Fitting a minibinder to a Deinococcus DUF3293 protein

An arginine on one of the target's strands lies among acidic and aliphatic side chains of the binder, meeting some with its charged tip and others with its hydrocarbon stem. The target is a DUF3293 domain-containing protein from Deinococcus, possibly just one domain of it, and the binder has 84 residues. All structures here, and the effects of each sequence change, are inferred by computation rather than measured.

Target sequence: MEKTLIQAYLNSPYTYNSTRLHLGESRSELSVVFPERWAMVTAFNPESRQLTPEENQERHAALEVAVRQLGHPVDHYVAGEGEWEEPGCFIRGISLAEAVQLGRDFQQNAVLFGVGSRVALVWVDPVIAVRMWWTQHLV

Starting binder sequence: LYEELKNASIDEKMDFYVIAALAMEFIVYFPSDGKVYINFGDDFDDEDTIAFTYDEALDFVMDNADEYAEDFEELGYDVDDFKR

Structure prediction before any mutation:
């Protein structure tokens, strides 16, 4: 498993509830509230291989169906920006096992799993969890 | 809570160890060899990695949780419930 993938996650902006956030190593004050248990999972660009926008949207719709079939409400986030935006599902009340399986089903290397502002970057096979924090650059 | 987690599925144990990682600020790794690897460093170098069985990891977390009581409380756990 590569440190370059961890750095890619650390360098990516995330947009959730109209708030831009980053992953960090230290706790930060946030203007948005995260629920007690959540995951962020994308279906875009499986195995980090870029697909067409149409292909990615079909995968995103399939992910939404899968989340609803697990019995969880579907919300949304966006990772990245500009040409490299990756929309995904923000899922409340999900277990780690469910989040990991969604990541595997959609050929993702990792998912985010968290409790409040505490974040784990979780590789899905084998399972490796690296803890982080949400941070926000308040100006 | 100890007996419930000791008898829990592998998936439920992994959930708890990731929660523990959030509280105690470690990296946790579940390779196919059936063990749990815990590292308190800032990457996956072998320097400070400790290998546990799943039962040993449970004991390790619960025996060392008192220092992180406030962190576990934020995650919804009372460390007094970790005692046998």
């Amino acid at each position: 498993m590569e440190k370059t993938l961890i750095q890619a996650y650390l360098n990516s902006p995330y947009t959730y509830n109209s708030t831009r956030l980053h992953l960090g190593e230290s706790r930060s004050e946030l203007s948005v509230v995260f629920p007690e248990r959540w995951a962020m999972v994308t279906a875009f660009n499986p195995e980090s291989r870029q697909l067409t926008p149409e292909e990615n949207q079909e995968r995103h719709a399939a992910l939404e169906v899968a989340v609803r079939q697990l019995g969880h409400p579907v919300d949304h986030y966006v990772a990245g920006e500009g040409e490299w935006e990756e929309p995904g599902c923000f899922i409340r009340g999900i277990s780690l096992a469910e989040a990991v399986q969604l990541g595997r089903d959609f050929q993702q290397n990792a998912v985010l799993f968290g409790v409040g502002s505490r974040v784990a970057l979780v590789w899905v096979d084998p399972v490796i969890a690296v803890r982080m924090w949400w941070t926000q650059h308040l100006v | 809570l100890y007996e419930e987690l000791k008898n829990a599925s592998i998936d439920e144990k992994m959930d708890f160890y990731v929660i523990a990682a959030l509280a105690m600020e470690f990296i946790v790794y579940f390779p196919s060899d059936g063990k749990v690897y815990i590292n308190f460093g800032d990457d996956f170098d072998d320097e400070d990695t400790i290998a546990f069985t799943y039962d040993e990891a449970l004991d390790f977390v619960m025996d060392n949780a008192d220092e992180y009581a406030e962190d576990f409380e934020e995650l919804g756990y009372d460390v007094d419930d970790f005692k046998r």

The arginine is the target's R118, approached by the binder's second and fourth helices. The second helix also reaches target R37 and L96, while the binder's first strand pairs with the target strand around A129.

The first step makes two replacements in the binder, F26D and L75W. F26, in a loop, only grazes target A129 and R131, while L75, in the fourth helix, rests against V115 and R118. The variant is predicted to bind far more weakly than the starting design and is set aside. It has no reliably modelled position on the target. Tryptophan may be too bulky, or aspartate may disturb the loop, but the two effects cannot be separated.

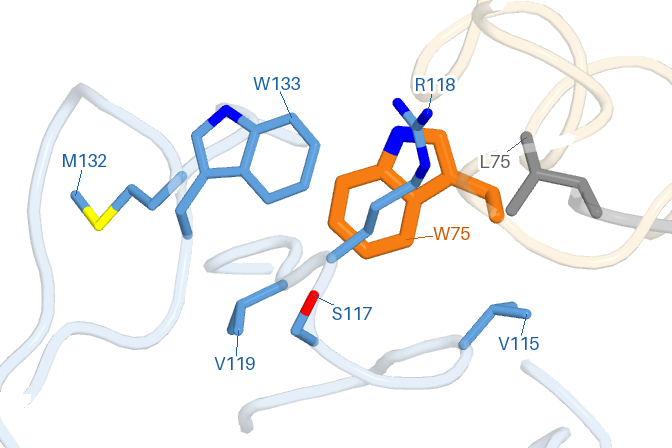
L75W near target V115 and R118, overlaid on the earlier pose, with the old side chain gray, the new one orange and target residues blue. Only one of the repeated predictions is pictured each time, with dashes for its possible hydrogen bonds; the text follows the consensus of the predictions, so the two can differ.

Y29K changes a tyrosine in the binder's first strand that lies against target I128. Predicted binding is tighter, and this becomes the best design so far. Lysine keeps the I128 contact, plausibly through its long hydrocarbon stem, and binder E25 trades its salt bridge with target R131 for a hydrogen bond involving the backbone. The aromatic ring appears dispensable, though the contacts do not clearly explain the gain.

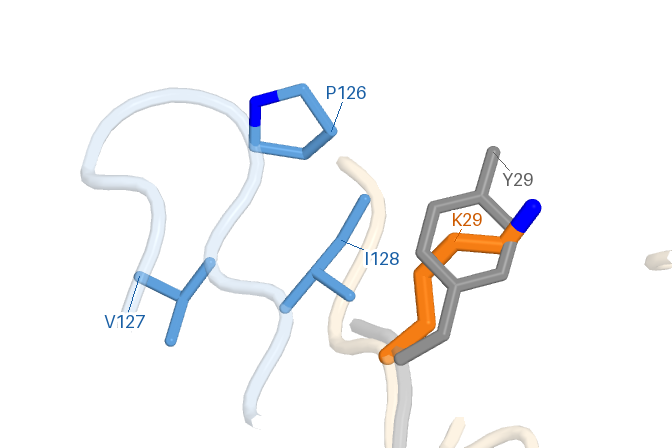
Y29K beside target P126, V127 and I128.

Next comes F30H, on the same strand, where phenylalanine covers target V127 and forms a backbone hydrogen bond with it. The variant is expected to bind much more weakly, so F30 stays. Histidine preserves the backbone bond but loses the packing, and E25 returns to its salt bridge. A polar ring may be poorly suited to a place beside valine.

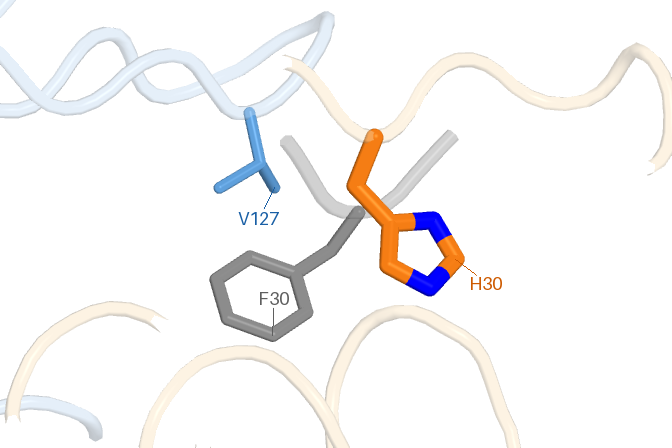
F30H beside target V127.

E74Q removes a charge from the binder's fourth helix, where glutamate forms salt bridges with target R27 and R118. The prediction is weaker binding, and glutamate is retained. Glutamine still hydrogen bonds to both arginines, while binder D71 loses its packing against R118. Since glutamine is nearly the same shape as glutamate, the negative charge is probably what matters between these positive groups.

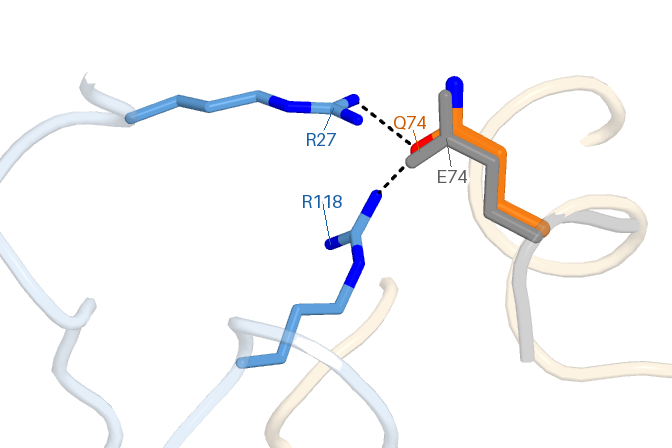
E74Q with target R27 and R118.

The following step combines V28A and D71L. Binder V28 touches target A129 and pairs with its backbone, and binder D71 lies along R118 in a salt bridge. Modelled binding becomes far weaker, and neither replacement is kept. The binder no longer has a dependable placement. Trimming the strand's side chain and removing a charge partner for R118 could each contribute.

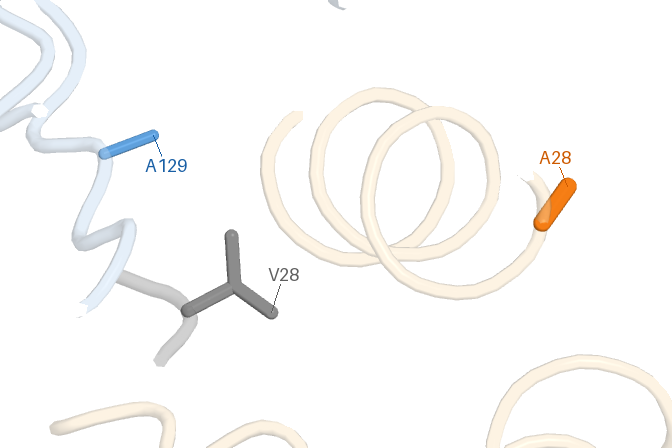
V28A near target A129, overlaid on the earlier pose.

L22T alters the second helix, where leucine nestles among target V115, R118, V119, A120 and R131 and makes a backbone hydrogen bond with R118. This variant is predicted to bind much more weakly and is discarded. Again no trustworthy arrangement of the complex emerges. Threonine is shorter, more polar and less comfortable in a helix, so it probably cannot fill the hollow that leucine occupies.

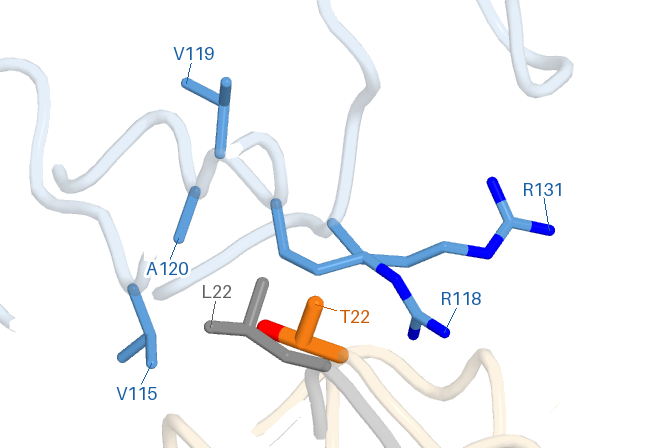
L22T among target V115, R118, V119, A120 and R131.

D15E lengthens an acid in the same helix by one methylene group. The aspartate forms a salt bridge with target R37, touches L96 and hydrogen bonds to the L96 backbone. With glutamate the binder is predicted to bind more tightly, making this the best design so far. All those interactions survive, the side chain now reaches target F113, and E25 regains its salt bridge with R131. The extra length seems to add nonpolar contact without sacrificing the polar bonds.

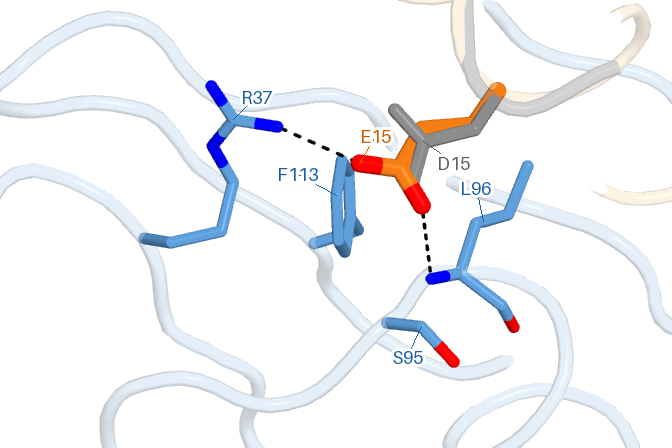
D15E with target R37, S95, L96 and F113.

One position earlier, M14Q replaces a methionine that leans on target V127. Predicted binding is essentially unchanged, and methionine remains. Glutamine makes only faint contact with L96 and V127, which suggests that close packing here contributes little, or that a flexible chain of similar length is enough.

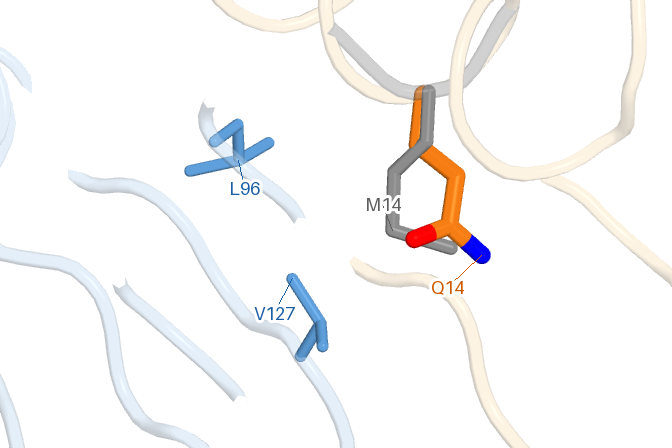
M14Q near target L96 and V127.

K29G strips away the binder side chain that lies against target I128. The result is weaker predicted binding, so lysine is kept. Glycine merely brushes V127 and I128, and neighbouring binder V28 loses its packing against A129. Glycine offers no side chain to bury and makes the backbone more flexible, either of which could loosen the paired strands.

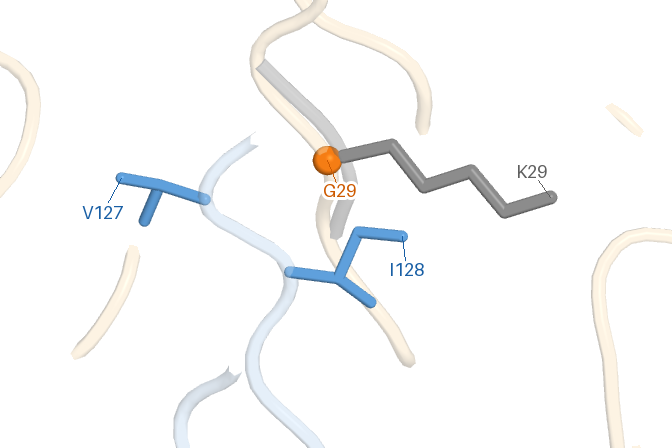
K29G near target V127 and I128.

F30M returns to the phenylalanine that covers target V127 and bonds to its backbone. The variant is expected to bind about as tightly as the best design so far, which stays in place. Like histidine, methionine keeps the backbone bond and loses the packing. That lost contact therefore cannot by itself account for the histidine result, and nonpolar character is the likelier requirement.

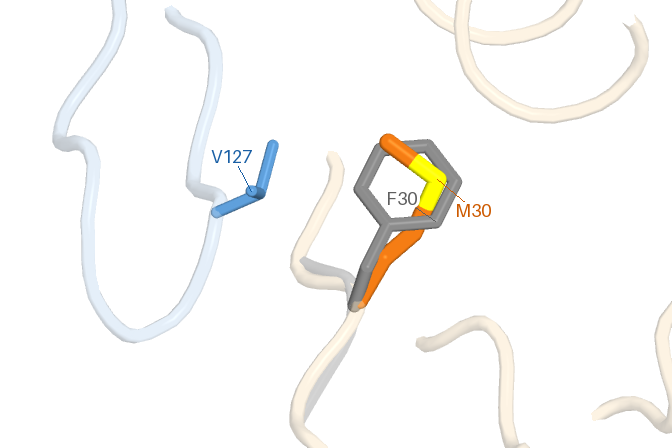
F30M beside target V127.

P31G and F72W are then made together. Binder P31, in the first strand, only skims target P126, and F72, in the fourth helix, has no persistent contact with the target. The pair is predicted to bind more tightly, and both are carried forward. Neither new residue steadily touches the target, but binder I19 now settles against V115. A small adjustment within the binder may be responsible, although neither replacement can be credited alone.

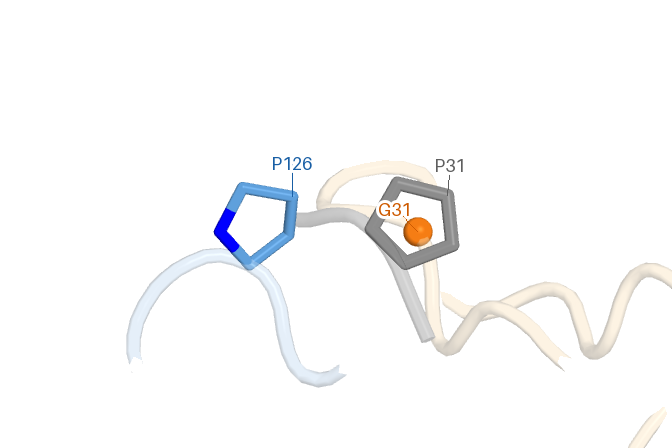
P31G near target P126.

Another step pairs E15D with E74R. Binder E15 engages target R37, L96 and F113, while E74 bridges R27 and R118. Computed binding weakens, and both glutamates stay. Aspartate no longer reaches F113, and the new arginine gives up the salt bridges and sits close to the like charge of R27. Binder I19 also loses V115, and L22 loses V115 and V119. Repulsion is a plausible cause, but the shorter acid may share the responsibility.

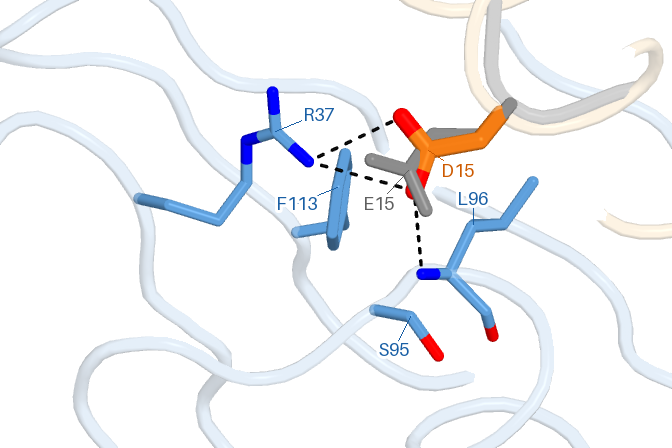
E15D with target R37, S95, L96 and F113.

E15D is next made alone, shortening the same side chain beside R37, L96 and F113. It too is predicted to bind more weakly and is not adopted. The interactions with R37 and L96 remain, but aspartate falls short of F113. Although binder V18 picks up that contact, I19 leaves V115 and L22 loses a backbone hydrogen bond with R131. This supports the value of glutamate's reach, and means the previous loss cannot simply be assigned to E74R.

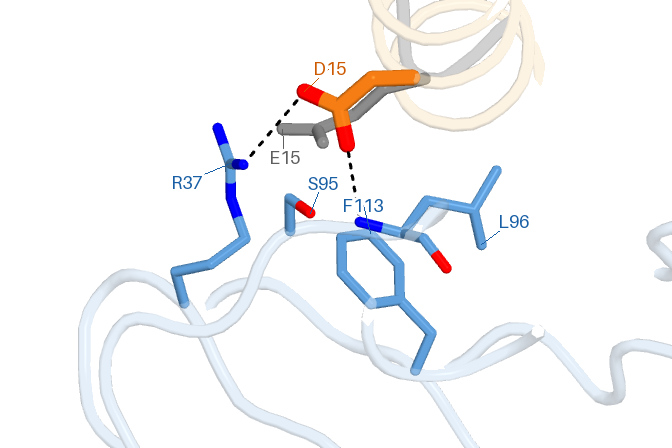
E15D as a single replacement, with target R37, S95, L96 and F113.

L75A shrinks the fourth-helix leucine that rests against target V115 and R118. Weaker binding is predicted, so leucine stays. Alanine has only glancing contact with target E36, R37 and V115. Binder F44 gains a contact with target M1, but the I19 contact with V115 and the L22 bond with R131 disappear. A methyl group is probably too small to cover the valine and the arginine's stem.

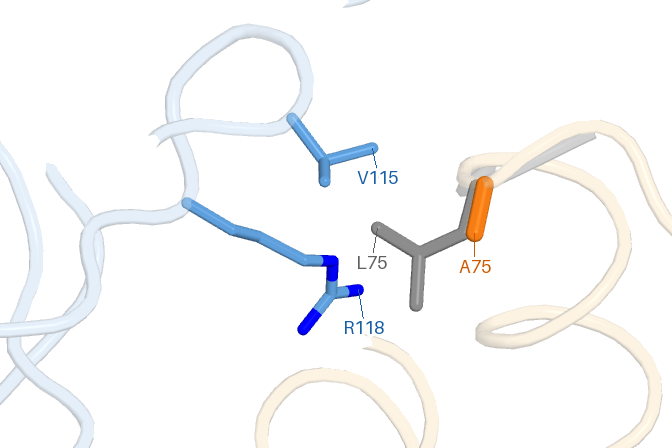
L75A near target V115 and R118.

M14F and V28I enlarge two nonpolar binder residues at once. M14 now touches target L96 as well as V127, and V28 lies against A129 and pairs with its backbone. Predicted binding falls sharply, and the pair is dropped. Isoleucine keeps the valine's interactions, whereas phenylalanine makes just a light contact with L96, and I19 loses V115. A rigid ring may fit where flexible methionine and glutamine do only with difficulty, but crowding by isoleucine cannot be excluded.

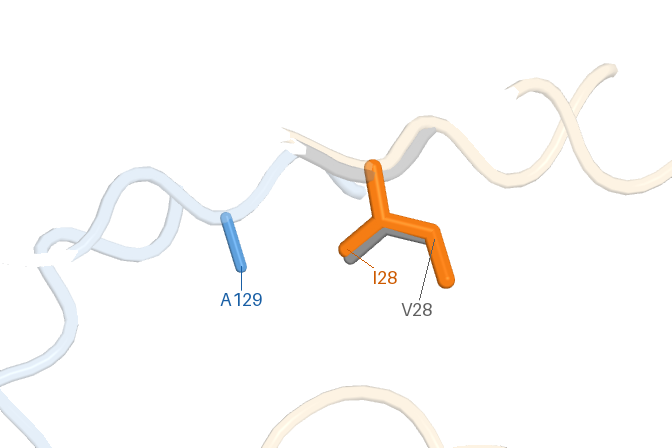
V28I beside target A129.

E15F and I27F introduce aromatic rings in place of the glutamate that engages target R37, L96 and F113 and the strand isoleucine that touches V130. The variant is modelled as binding far more weakly and is not kept. F27 maintains the V130 contact, but F15 scarcely reaches L96 and can form neither the salt bridge nor the hydrogen bond. F44 gains M1, and L22 loses its bond with R131. The missing acid is a likely cause, though I27F is not tested separately.

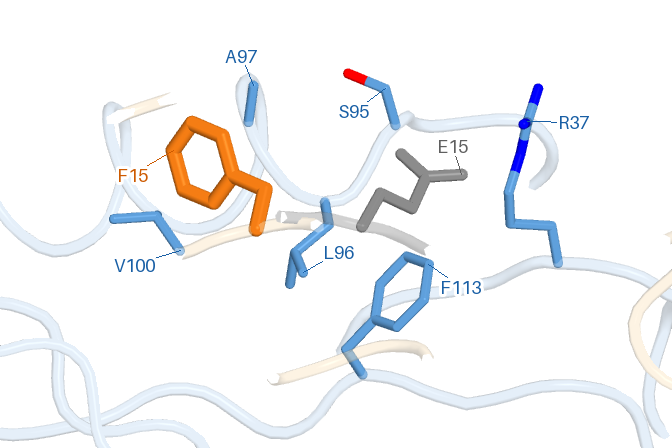
E15F with target R37, L96 and F113.

E15K reverses the charge of that same glutamate, the partner of R37 and the L96 backbone. The binder is predicted to bind much more weakly, so E15 remains. Lysine places a positive charge near R37 and retains none of glutamate's interactions, while I19 again loses V115 and L22 its bond with R131. A long side chain is evidently not enough, and the position appears to need a negative charge as well.

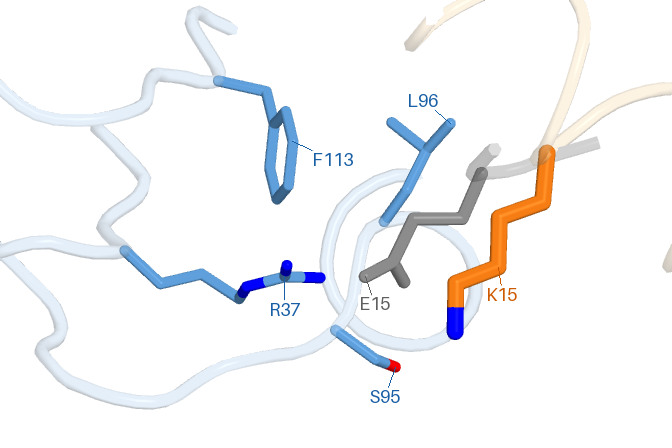
E15K with target R37, S95, L96 and F113.

The best design overall carries D15E, Y29K, P31G and F72W. It is predicted to bind far more tightly than the starting design, with a confidently modelled interface.

Final binder sequence: LYEELKNASIDEKMEFYVIAALAMEFIVKFGSDGKVYINFGDDFDDEDTIAFTYDEALDFVMDNADEYAEDWEELGYDVDDFKR

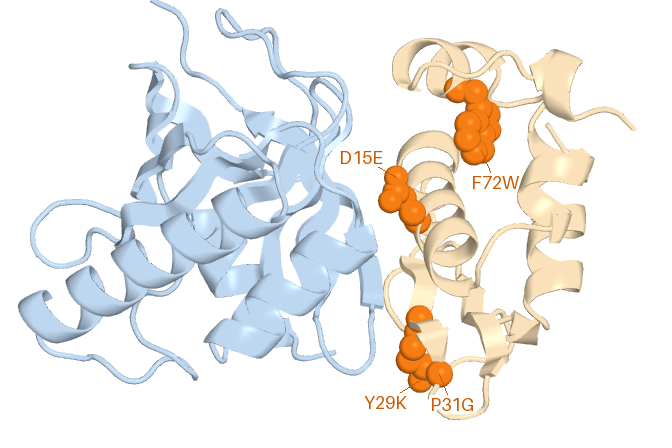
The final complex, with the target pale blue, the binder pale orange and side chains that differ from the start as orange spheres.

For this target, the predictions favor acids facing its arginines and well-fitted nonpolar side chains between them. Binder position 15 does best with glutamate, which meets R37 and the L96 backbone while reaching F113. Position 74 prefers glutamate to its neutral amide between R27 and R118, with D71 supplying another salt bridge to R118. Leucine suits both position 22, in the hollow by V115 and A120, and position 75, against V115 and R118.

Along the paired strand, the favored designs keep the backbone bonds at positions 28 and 30, a side chain such as lysine at 29 to lie against I128, and phenylalanine or methionine at 30. Position 14 accepts methionine or glutamine, while G31 and W72 are supported only as a pair. The predictions argue against a short or positive residue at 15, threonine at 22, glycine at 29, histidine at 30 and alanine at 75.